Student: The target is a TnsA-like endonuclease subunit of a heteromeric transposase from Actinomycetes, possibly just one domain: MAVRGLLETEARFVSAEGEVVSTQVRHVDGDRAVHGLPVRRIRSFAGQRNYSGLFWSVTTGGHVWYESLLELDRLWLADFDPEVVWIASQPVYLTGMDVAVRRRHTPDLLLKRRDGGFLVVDVKPEKFARLREVAEVFDWTGRVCSARGWRYEVWCGASATLLANVRWISSARRTELIDRAALDAVTSVGEAGMTIAEIWRAASSVVAEPLVKPAVMHLLWTHSWETELSVPLSGQSRITSVTGAP

The starting nanobody, numbered sequentially along its chain, is: QVQLVESGGGSVQAGGSLRLSCAASGYTTLMYTFGWFRQAPGKEREGVAALRLFTGTLYYADSVKGRFTVSLDNAKNTVYLQMNSLKPEDTALYYCAASKSGSYFDLEFSKMDYWGQGTQVTVSA

Predicted structure:
């Protein structure tokens, strides 16, 4: 299928105001689509149980639908990712020709990147993503996205360790819940090379320990501090990078 | 400090395959993007493929999609570029690169912070 034909793929999305917009992929305004509402709302969400829910995102300041635990995992990573500035679920319904086959597909996520670009994400366990019917739809979706100048990802999961670490750090993601004096104390004592336990101990001489621990996690959430996340996070984890210091 | 060492270059006939390796050390977080770039004689350096460690996301230049594959061996801290169905146009000096910045989703060489020395790939007709 030539690039020109792929750009003629029909894209239908729901605007932030609830208006259904149908146009060719070449004409989709990515900012309108990413700030829109899930297209599945047209088909009714009500009554879904097990693995469905609303994920509260600090990135968007609002809730994002998910329909599986794997989607929820991807949302945790998207919310933590400093390169993601907006998150939409079920952003667009695509209908078009894949050579002689008519295809229909709703990608799981649309992410706006900090550089202004867009990333379309489909979430599927790897063994199901390799099924012929699914792989053909994903291949077509990827070619449509590439023709539009958007990045495309089929995401099949991350390590349980990384996901657990991100979830723990996420407990402190809301800035308004972090004690300011604790944040100042940990910032003043923390240096690259120190363990989290050493920082807790040093800052606890100034501010109560229960306030110190969330402040450390918040600095990890904002990427002001970094640490190795491929191993279980603990008090023995070392801060490997500190940014923003004069 | 991140250090990158490429290997696996060589000469091959068109239609053949090569696997490039990039041994990476000194990175401290999963917030790195690793990329493969190439420069043919008389041409500007161009992006070939990239892997974002945090999400496992892969990016490919259109000219290599379906022929090249990036993978990571976490145990060896090595990023691979599997190059299949090679063409004379793929002849170039291939570089491994890394960016610590989490803002880089693209194959833009000006955004890369660390570079390897390069390994030559030559594809004969």
């Amino acid at each position: 299928m030539a690039v020109r034909g792929l750009l003629e793929t029909e894209a239908r999305f729901v605007s932030a105001e609830g208006e259904v917009v149908s146009t060719q992929v070449r004409h989709v305004d990515g900012d309108r689509a990413v700030h829109g509402l899930p297209v599945r709302r047209i088909r009714s969400f009500a009554g879904q149980r097990n693995y469905s829910g609303l994920f509260w995102s600090v990135t968007t300041g609002g809730h994002v639908w998910y329909e599986s635990l794997l989607e929820l995992d991807r949302l945790w990573l998207a919310d933590f990712d400093p390169e993601v500035v907006w998150i939409a679920s079920q952003p667009v319904y695509l209908t078009g020709m894949d050579v002689a086959v008519r295809r229909r597909h709703t990608p799981d996520l649309l992410l706006k990147r900090r550089d202004g670009g867009f990333l379309v994400v489909d979430v599927k366990p790897e063994k199901f993503a390799r099924l012929r019917e699914v792989a053909e739809v994903f291949d077509w979706t990827g070619r449509v996205c590439s023709a539009r100048g958007w990045r495309y990802e089929v995401w099949c999961g991350a390590s349980a360790t990384l996901l657990a670490n991100v979830r723990w750090i996420s407990s402190a993601r809301r800035t308004e819940l972090i004690d300011r004096a604790a944040l100042d104390a940990v910032t003043s004592v923390g240096e690259a090379g120190m363990t989290i336990a050493e920082i807790w101990r040093a800052a606890s001489s100034v501010v109560a320990e229960p306030l110190v621990k969330p402040a450390v996690m918040h600095l990890l959430w904002t990427h002001s501090w970094e640490t190795e996340l491929s191993v279980p996070l603990s008090g023995q984890s070392r801060i490997t990078s500190v940014t923003g210091a004069p | 400090q991140v250090q990158l060492v490429e290997s696996g270059g060589g000469s091959v006939q068109a239609g053949g395959s090569l696997r490039l390796s990039c041994a990476a050390s000194g990175y401290t977080t999963l917030m790195y993007t690793f990329g493969w770039f190439r420069q043919a004689p008389g041409k500007e350096r161009e992006g070939v493929a990239a892997l974002r460690l945090f999400t496992g996301t892969l990016y490919y230049a259109d000219s290599v999609k379906g022929r090249f594959t990036v993978s990571l061996d976490n145990a060896k801290n090595t990023v691979y570029l599997q190059m299949n169905s090679l063409k004379p146009e793929d002849t170039a000096l291939y570089y491994c690169a890394a960016s610590k910045s989490g803002s880089y989703f693209d194959l833009e060489f000006s955004k890369m912070d660390y570079w390897g020395q390069g390994t030559q790939v030559t594809v004969s007709a």

Where is the site?

Tutor: It spans helices, strands and loops, including target residues Phe80, Arg151 and Glu226. All structures and binding changes here are a computational model's predictions, not measurements.

Student: The first trial makes T29S, R52V, F54I and G102D. What happens?

Tutor: The start has no reliable pose, so the old contacts are unknown. The variant ranks lower and also lacks one, leaving the drop unexplained. We keep the start.

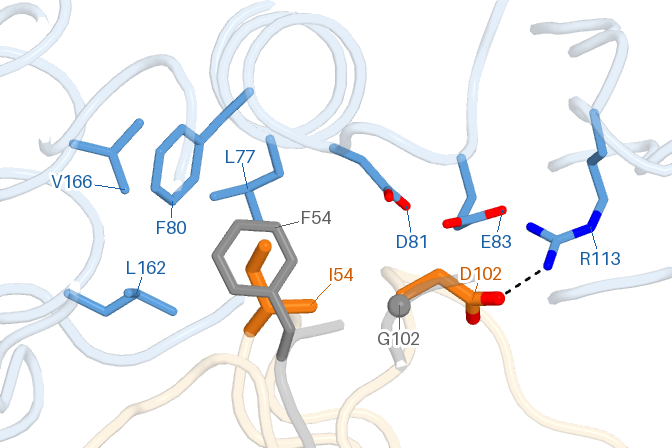
F54I and G102D near target Phe80 and Glu83, with old side chains gray, new ones orange and target residues blue. Here and below, any dashes link polar atoms that lie close in one sampled model; a bond that most other predictions lack is treated as absent in the text.

Student: And F54L alone, in CDR2?

Tutor: Phe54 has no known contacts. The edit is predicted to be helpful and gives the current lead. A pose emerges, with Leu54 against target Phe80, Asp81 and Leu162. A smaller, flexible hydrophobic side chain may fit this largely greasy patch better.

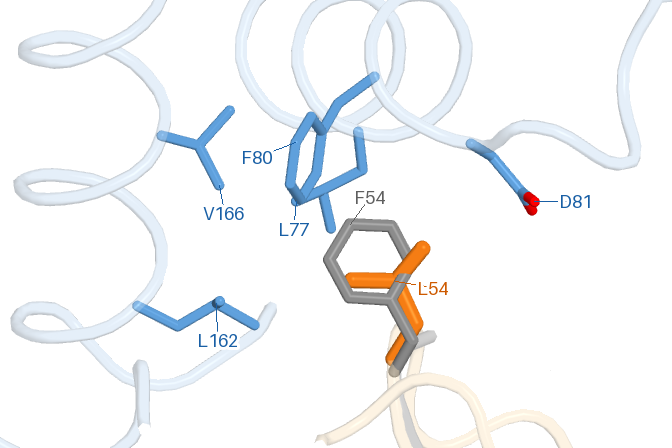
F54L with target Phe80, Asp81 and Leu162.

Student: What about M31R and S101R?

Tutor: In CDR1, Met31 rests on target Phe80, Pro82 and His223; in CDR3, Ser101 grazes target Glu83. The pair ranks worse and is dropped. The pose becomes uncertain, and neither arginine can be blamed individually.

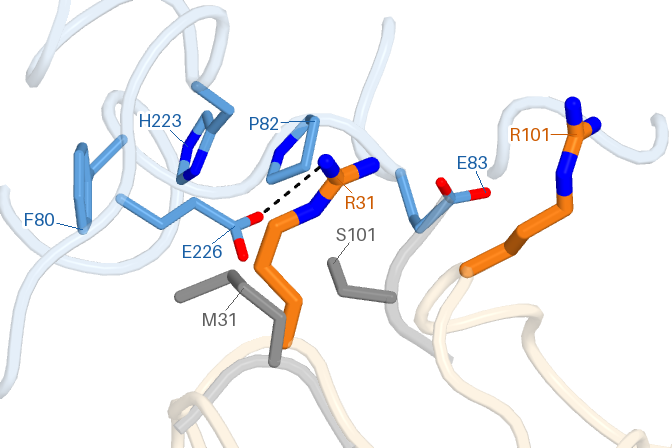
M31R and S101R with target Pro82, Glu83 and His223.

Student: How do L30F, L54G, Y104N and F105Q fare?

Tutor: Leu30 packs against target Leu162 and Leu229, and Leu54 fills its patch. Tyr104 brushes target Arg113 and Asp115, while Phe105 lies on that arginine. Predicted binding is much weaker, with no settled pose. Losing the packing of Leu54 and Phe105 could contribute.

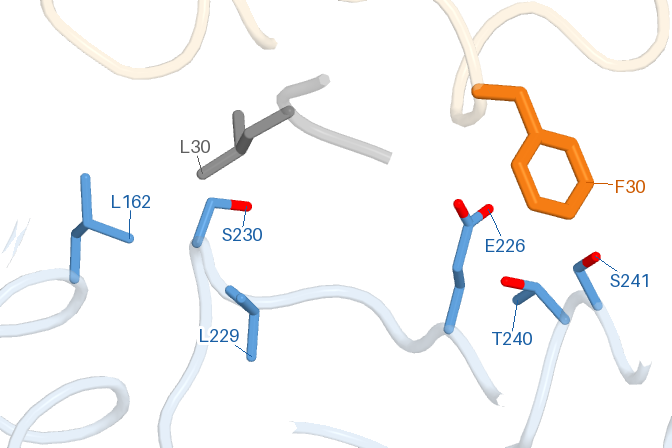
L30F, overlaid on the earlier pose, with target Leu162 and Leu229.

Student: Suppose CDR3 takes G102D, S103P, Y104W and F105D.

Tutor: Gly102 skims target Glu83 and Arg114, Ser103's backbone hydrogen-bonds to that glutamate, and both aromatics border target Arg113. This ranks far lower, without a dependable pose. Proline restricts the backbone and cannot donate a hydrogen bond, which is one possible cause.

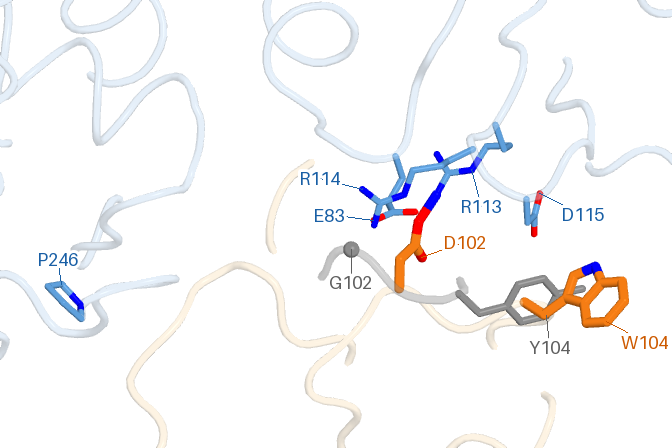
Y104W and G102D with target Glu83, Arg113 and Asp115.

Student: What do R52W and G102A do?

Tutor: Arg52 forms a salt bridge with target Asp81; Gly102 makes only its light contacts. Together the edits are predicted to be very harmful. No clear pose remains, perhaps because tryptophan cannot replace the charge pairing.

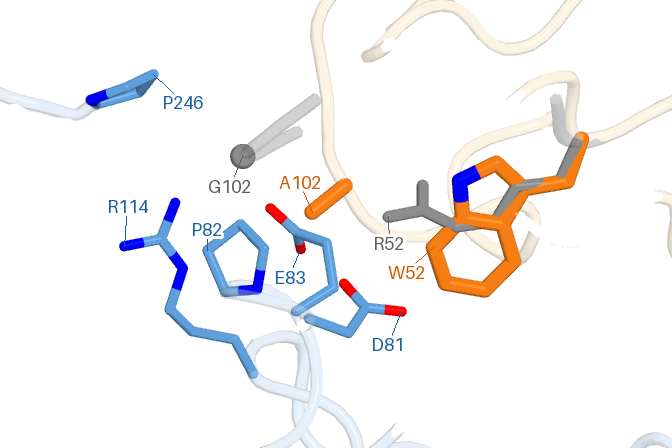
R52W and G102A, overlaid on the earlier pose, with target Asp81 and Glu83.

Student: And R52G with S103N?

Tutor: These residues hold target Asp81 and Glu83 respectively. The variant ranks far worse and cannot be placed reliably. The missing salt bridge is again a suspect, though it is never removed alone.

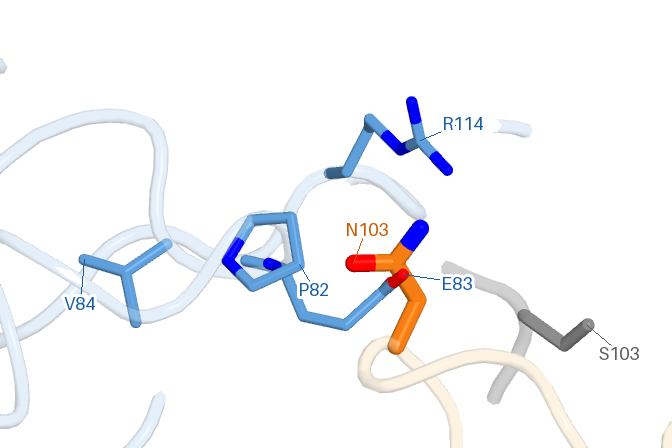
S103N, overlaid on the earlier pose, with target Glu83 and Arg114.

Student: What comes of M31L, T57E, K100Y and F105W?

Tutor: Met31 sits by target Pro82, Thr57 hydrogen-bonds to target Glu153, Lys100 grazes target Glu226, and Phe105 covers target Arg113. The set is predicted to diminish binding sharply, and the pose is unresolved. Glu57 might repel the target's Glu153.

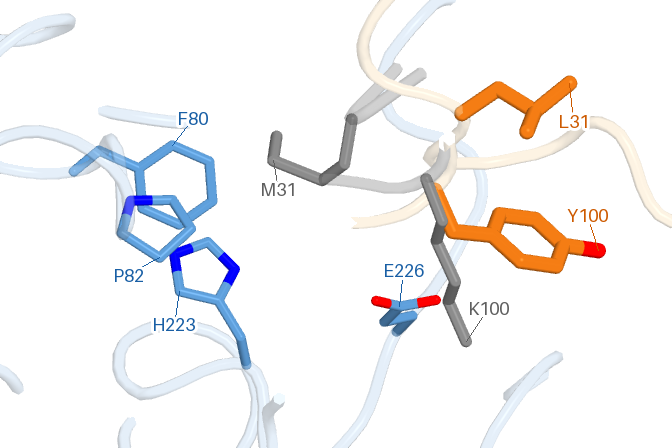
K100Y and M31L, overlaid on the earlier pose, with target Pro82 and Glu226.

Student: What about K100F by itself?

Tutor: Lys100 has just that light touch on target Glu226. The edit ranks far lower, with no trustworthy pose. So small a contact hardly explains it, though the positive charge may matter in this design.

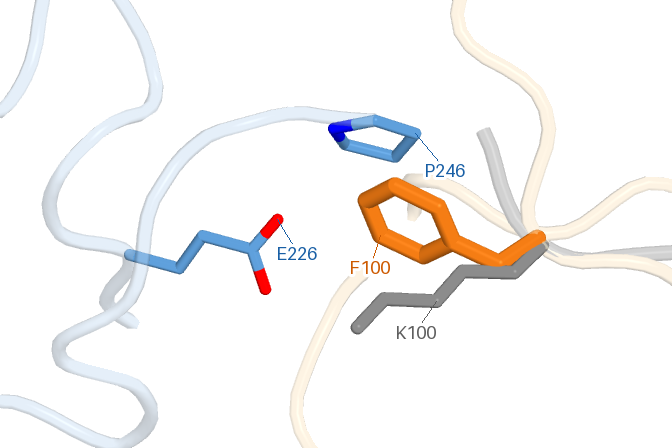
K100F, overlaid on the earlier pose, with target Glu226 and Pro246.

Student: How about Y104F and D106L?

Tutor: Tyr104 is peripheral, while Asp106 forms salt bridges with target Arg113 and Arg151. The variant is predicted to bind much more weakly, so the F54L design remains the current lead. The pose is lost, plausibly because leucine cannot pair with those arginines.

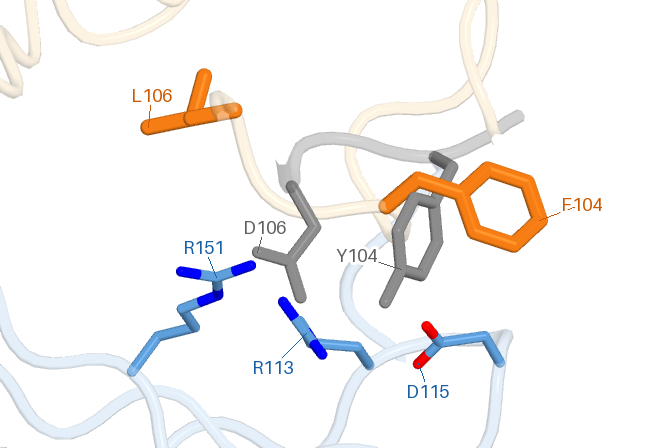
Y104F and D106L with target Arg113, Asp115 and Arg151.

Student: Where do L30S and Y104W take us?

Tutor: Leu30 leans on target Leu162 and Leu229; Tyr104 brushes target Arg113 and Asp115. The pair ranks higher and becomes the current lead. Ser30 only skims target Glu228, Leu229 and Ser230, and Trp104 has no lasting contact. Binder Thr55 gains packing on target Leu77, so the benefit may be indirect.

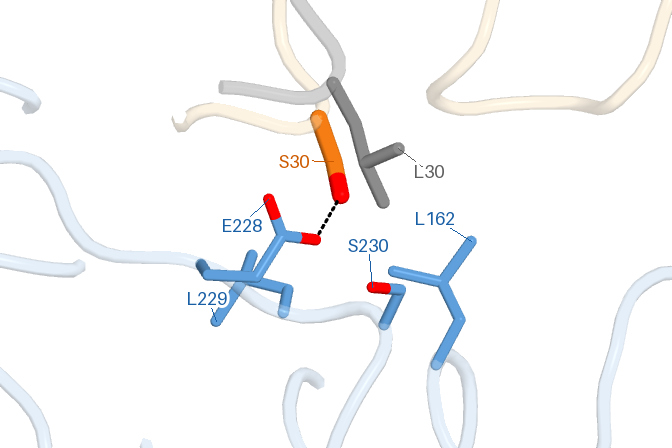
L30S with target Leu162, Glu228, Leu229 and Ser230.

Student: What of T29N, L54F, K100Y and S103L?

Tutor: Thr29 lightly meets the target loop around Glu226, Leu54 occupies its patch, Lys100 now forms a salt bridge with target Glu226, and Ser103 grazes target Glu83 and Asp115. This ranks far worse, lacking a firm pose. Restoring Phe54 undoes an earlier gain, which probably contributes.

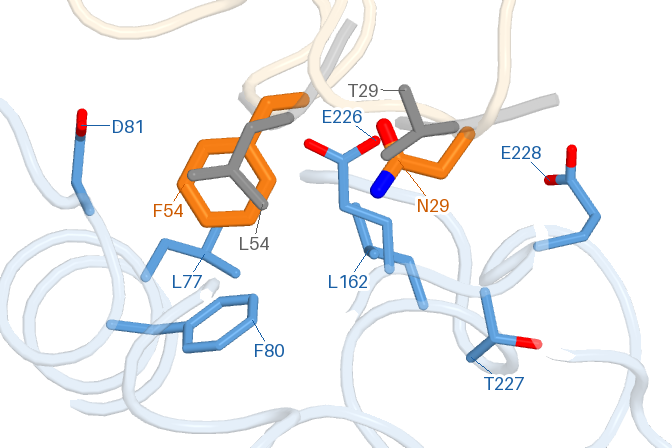
L54F and T29N with target Phe80, Leu162 and Glu226.

Student: And K100F alone on this lead?

Tutor: It replaces the lysine paired with target Glu226 and is predicted to be very harmful. No convincing pose survives, perhaps because that acid loses its positive partner.

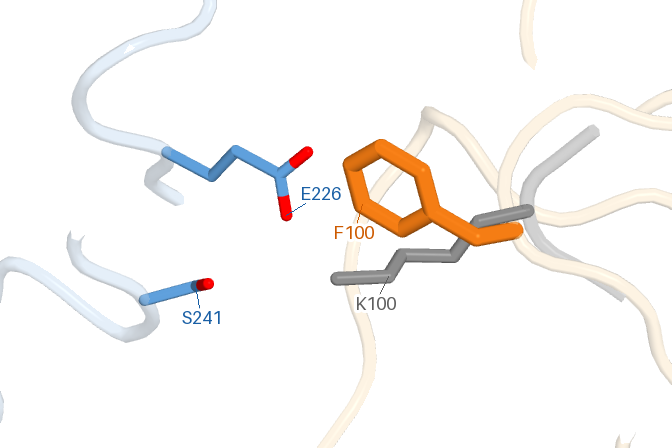
K100F, overlaid on the earlier pose, with target Glu226 and Ser241.

Student: How do M31R, G56E, T57S and K100F do together?

Tutor: Met31 rests on target Pro82 and His223, Gly56 has no stable contact, Thr57 bonds to target Glu153, and Lys100 pairs with target Glu226. The combination is predicted to boost binding greatly and becomes the current lead.

The pose shifts. Arg31 keeps methionine's packing, adds salt bridges to target Glu83 and Glu226, and hydrogen-bonds to target Gly244's backbone. Phe100 lies on target Ala245 and Pro246. Glu56 packs on target Ala158, Ser159 and Leu162, hydrogen-bonding to that serine's side chain and backbone. Ser57 keeps threonine's bond. Binder Thr29 and Tyr59 gain hydrogen bonds to target Glu226 and Glu153 respectively, while Leu54 trades target Leu162 for His223.

Arg31 may take over the lysine's charge pairing, freeing position 100 for a ring. That would fit K100F ranking lower alone, but no edit's share of the gain is isolated.

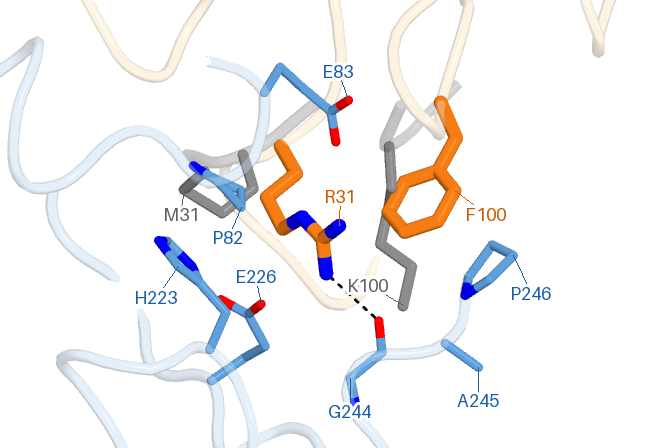
M31R and K100F with target Glu83, Glu226, Ala245 and Pro246.

Student: What happens with T29S and G102D?

Tutor: Thr29 hydrogen-bonds to target Glu226, and Gly102 grazes target Glu83. The pair is predicted to be harmless but ranks about the same, so the current lead stays. Ser29 preserves the hydroxyl and its bond. Asp102 packs against target Glu83, where like charges may offset the added contact, and binder Tyr32 gains packing on target Pro246.

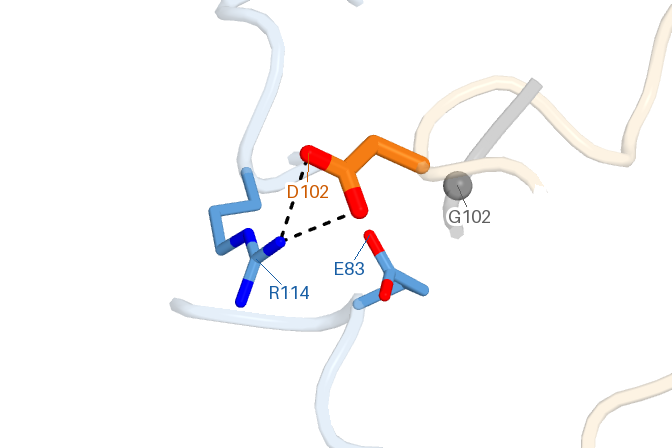
G102D with target Glu83 and Arg114.

Student: And R52K, T55F, E56F and D106E?

Tutor: Arg52 pairs with target Asp81, and Asp106 with target Arg151. Thr55 touches target Leu77 and bonds through its backbone to target Trp155; Glu56 bonds to target Ser159. The variant ranks far lower, with no credible pose, and is dropped. The rings may crowd CDR2 and remove Glu56's bonds, while the charge-preserving swaps alter reach.

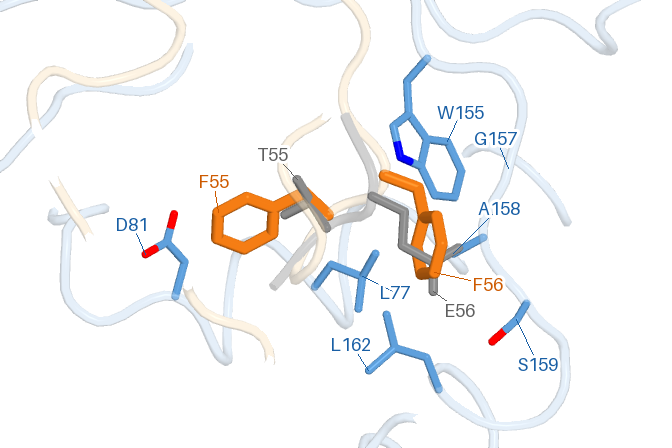
E56F and T55F with target Leu77, Trp155 and Ser159.

Student: Which design ranks highest overall?

Tutor: The one carrying L30S, M31R, F54L, G56E, T57S, K100F and Y104W. It ranks far better than the start, with a confidently predicted interface: QVQLVESGGGSVQAGGSLRLSCAASGYTTSRYTFGWFRQAPGKEREGVAALRLLTESLYYADSVKGRFTVSLDNAKNTVYLQMNSLKPEDTALYYCAASFSGSWFDLEFSKMDYWGQGTQVTVSA

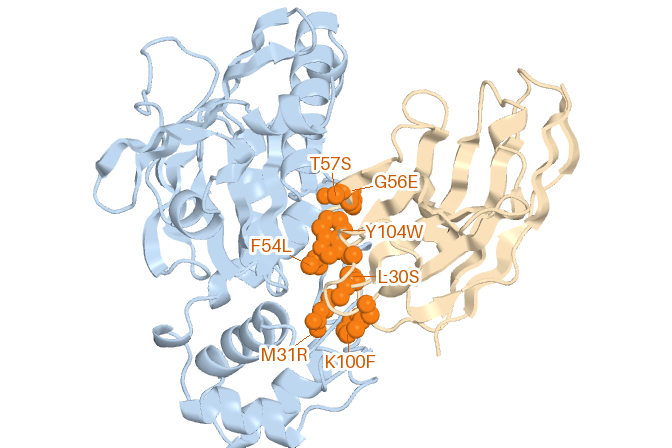
The final complex, target pale blue and binder pale orange, with changed side chains as orange spheres.

Student: So what does this target want from a binder?

Tutor: The predictions favor complementary charges: binder Arg31 for target Glu83 and Glu226, Arg52 for target Asp81, and Asp106 for target Arg151. They favor binder hydroxyls at 29, 57 and 59 facing target Glu226 and Glu153, and a hydrogen-bonding Glu56 beside target Ser159.

For packing, they favor binder Leu54 against target Phe80, Thr55 against target Leu77, and Phe105 against target Arg113, Leu119 and Arg151. Binder Phe100 suits target Ala245 and Pro246, but only ranks well alongside Arg31 and the accompanying CDR2 edits.

They argue against phenylalanine at binder position 54 and against removing Lys100 alone. More tentatively, since these edits came in groups, they disfavor disturbing binder Arg52, Phe105 or Asp106, or placing rings at 55 and 56.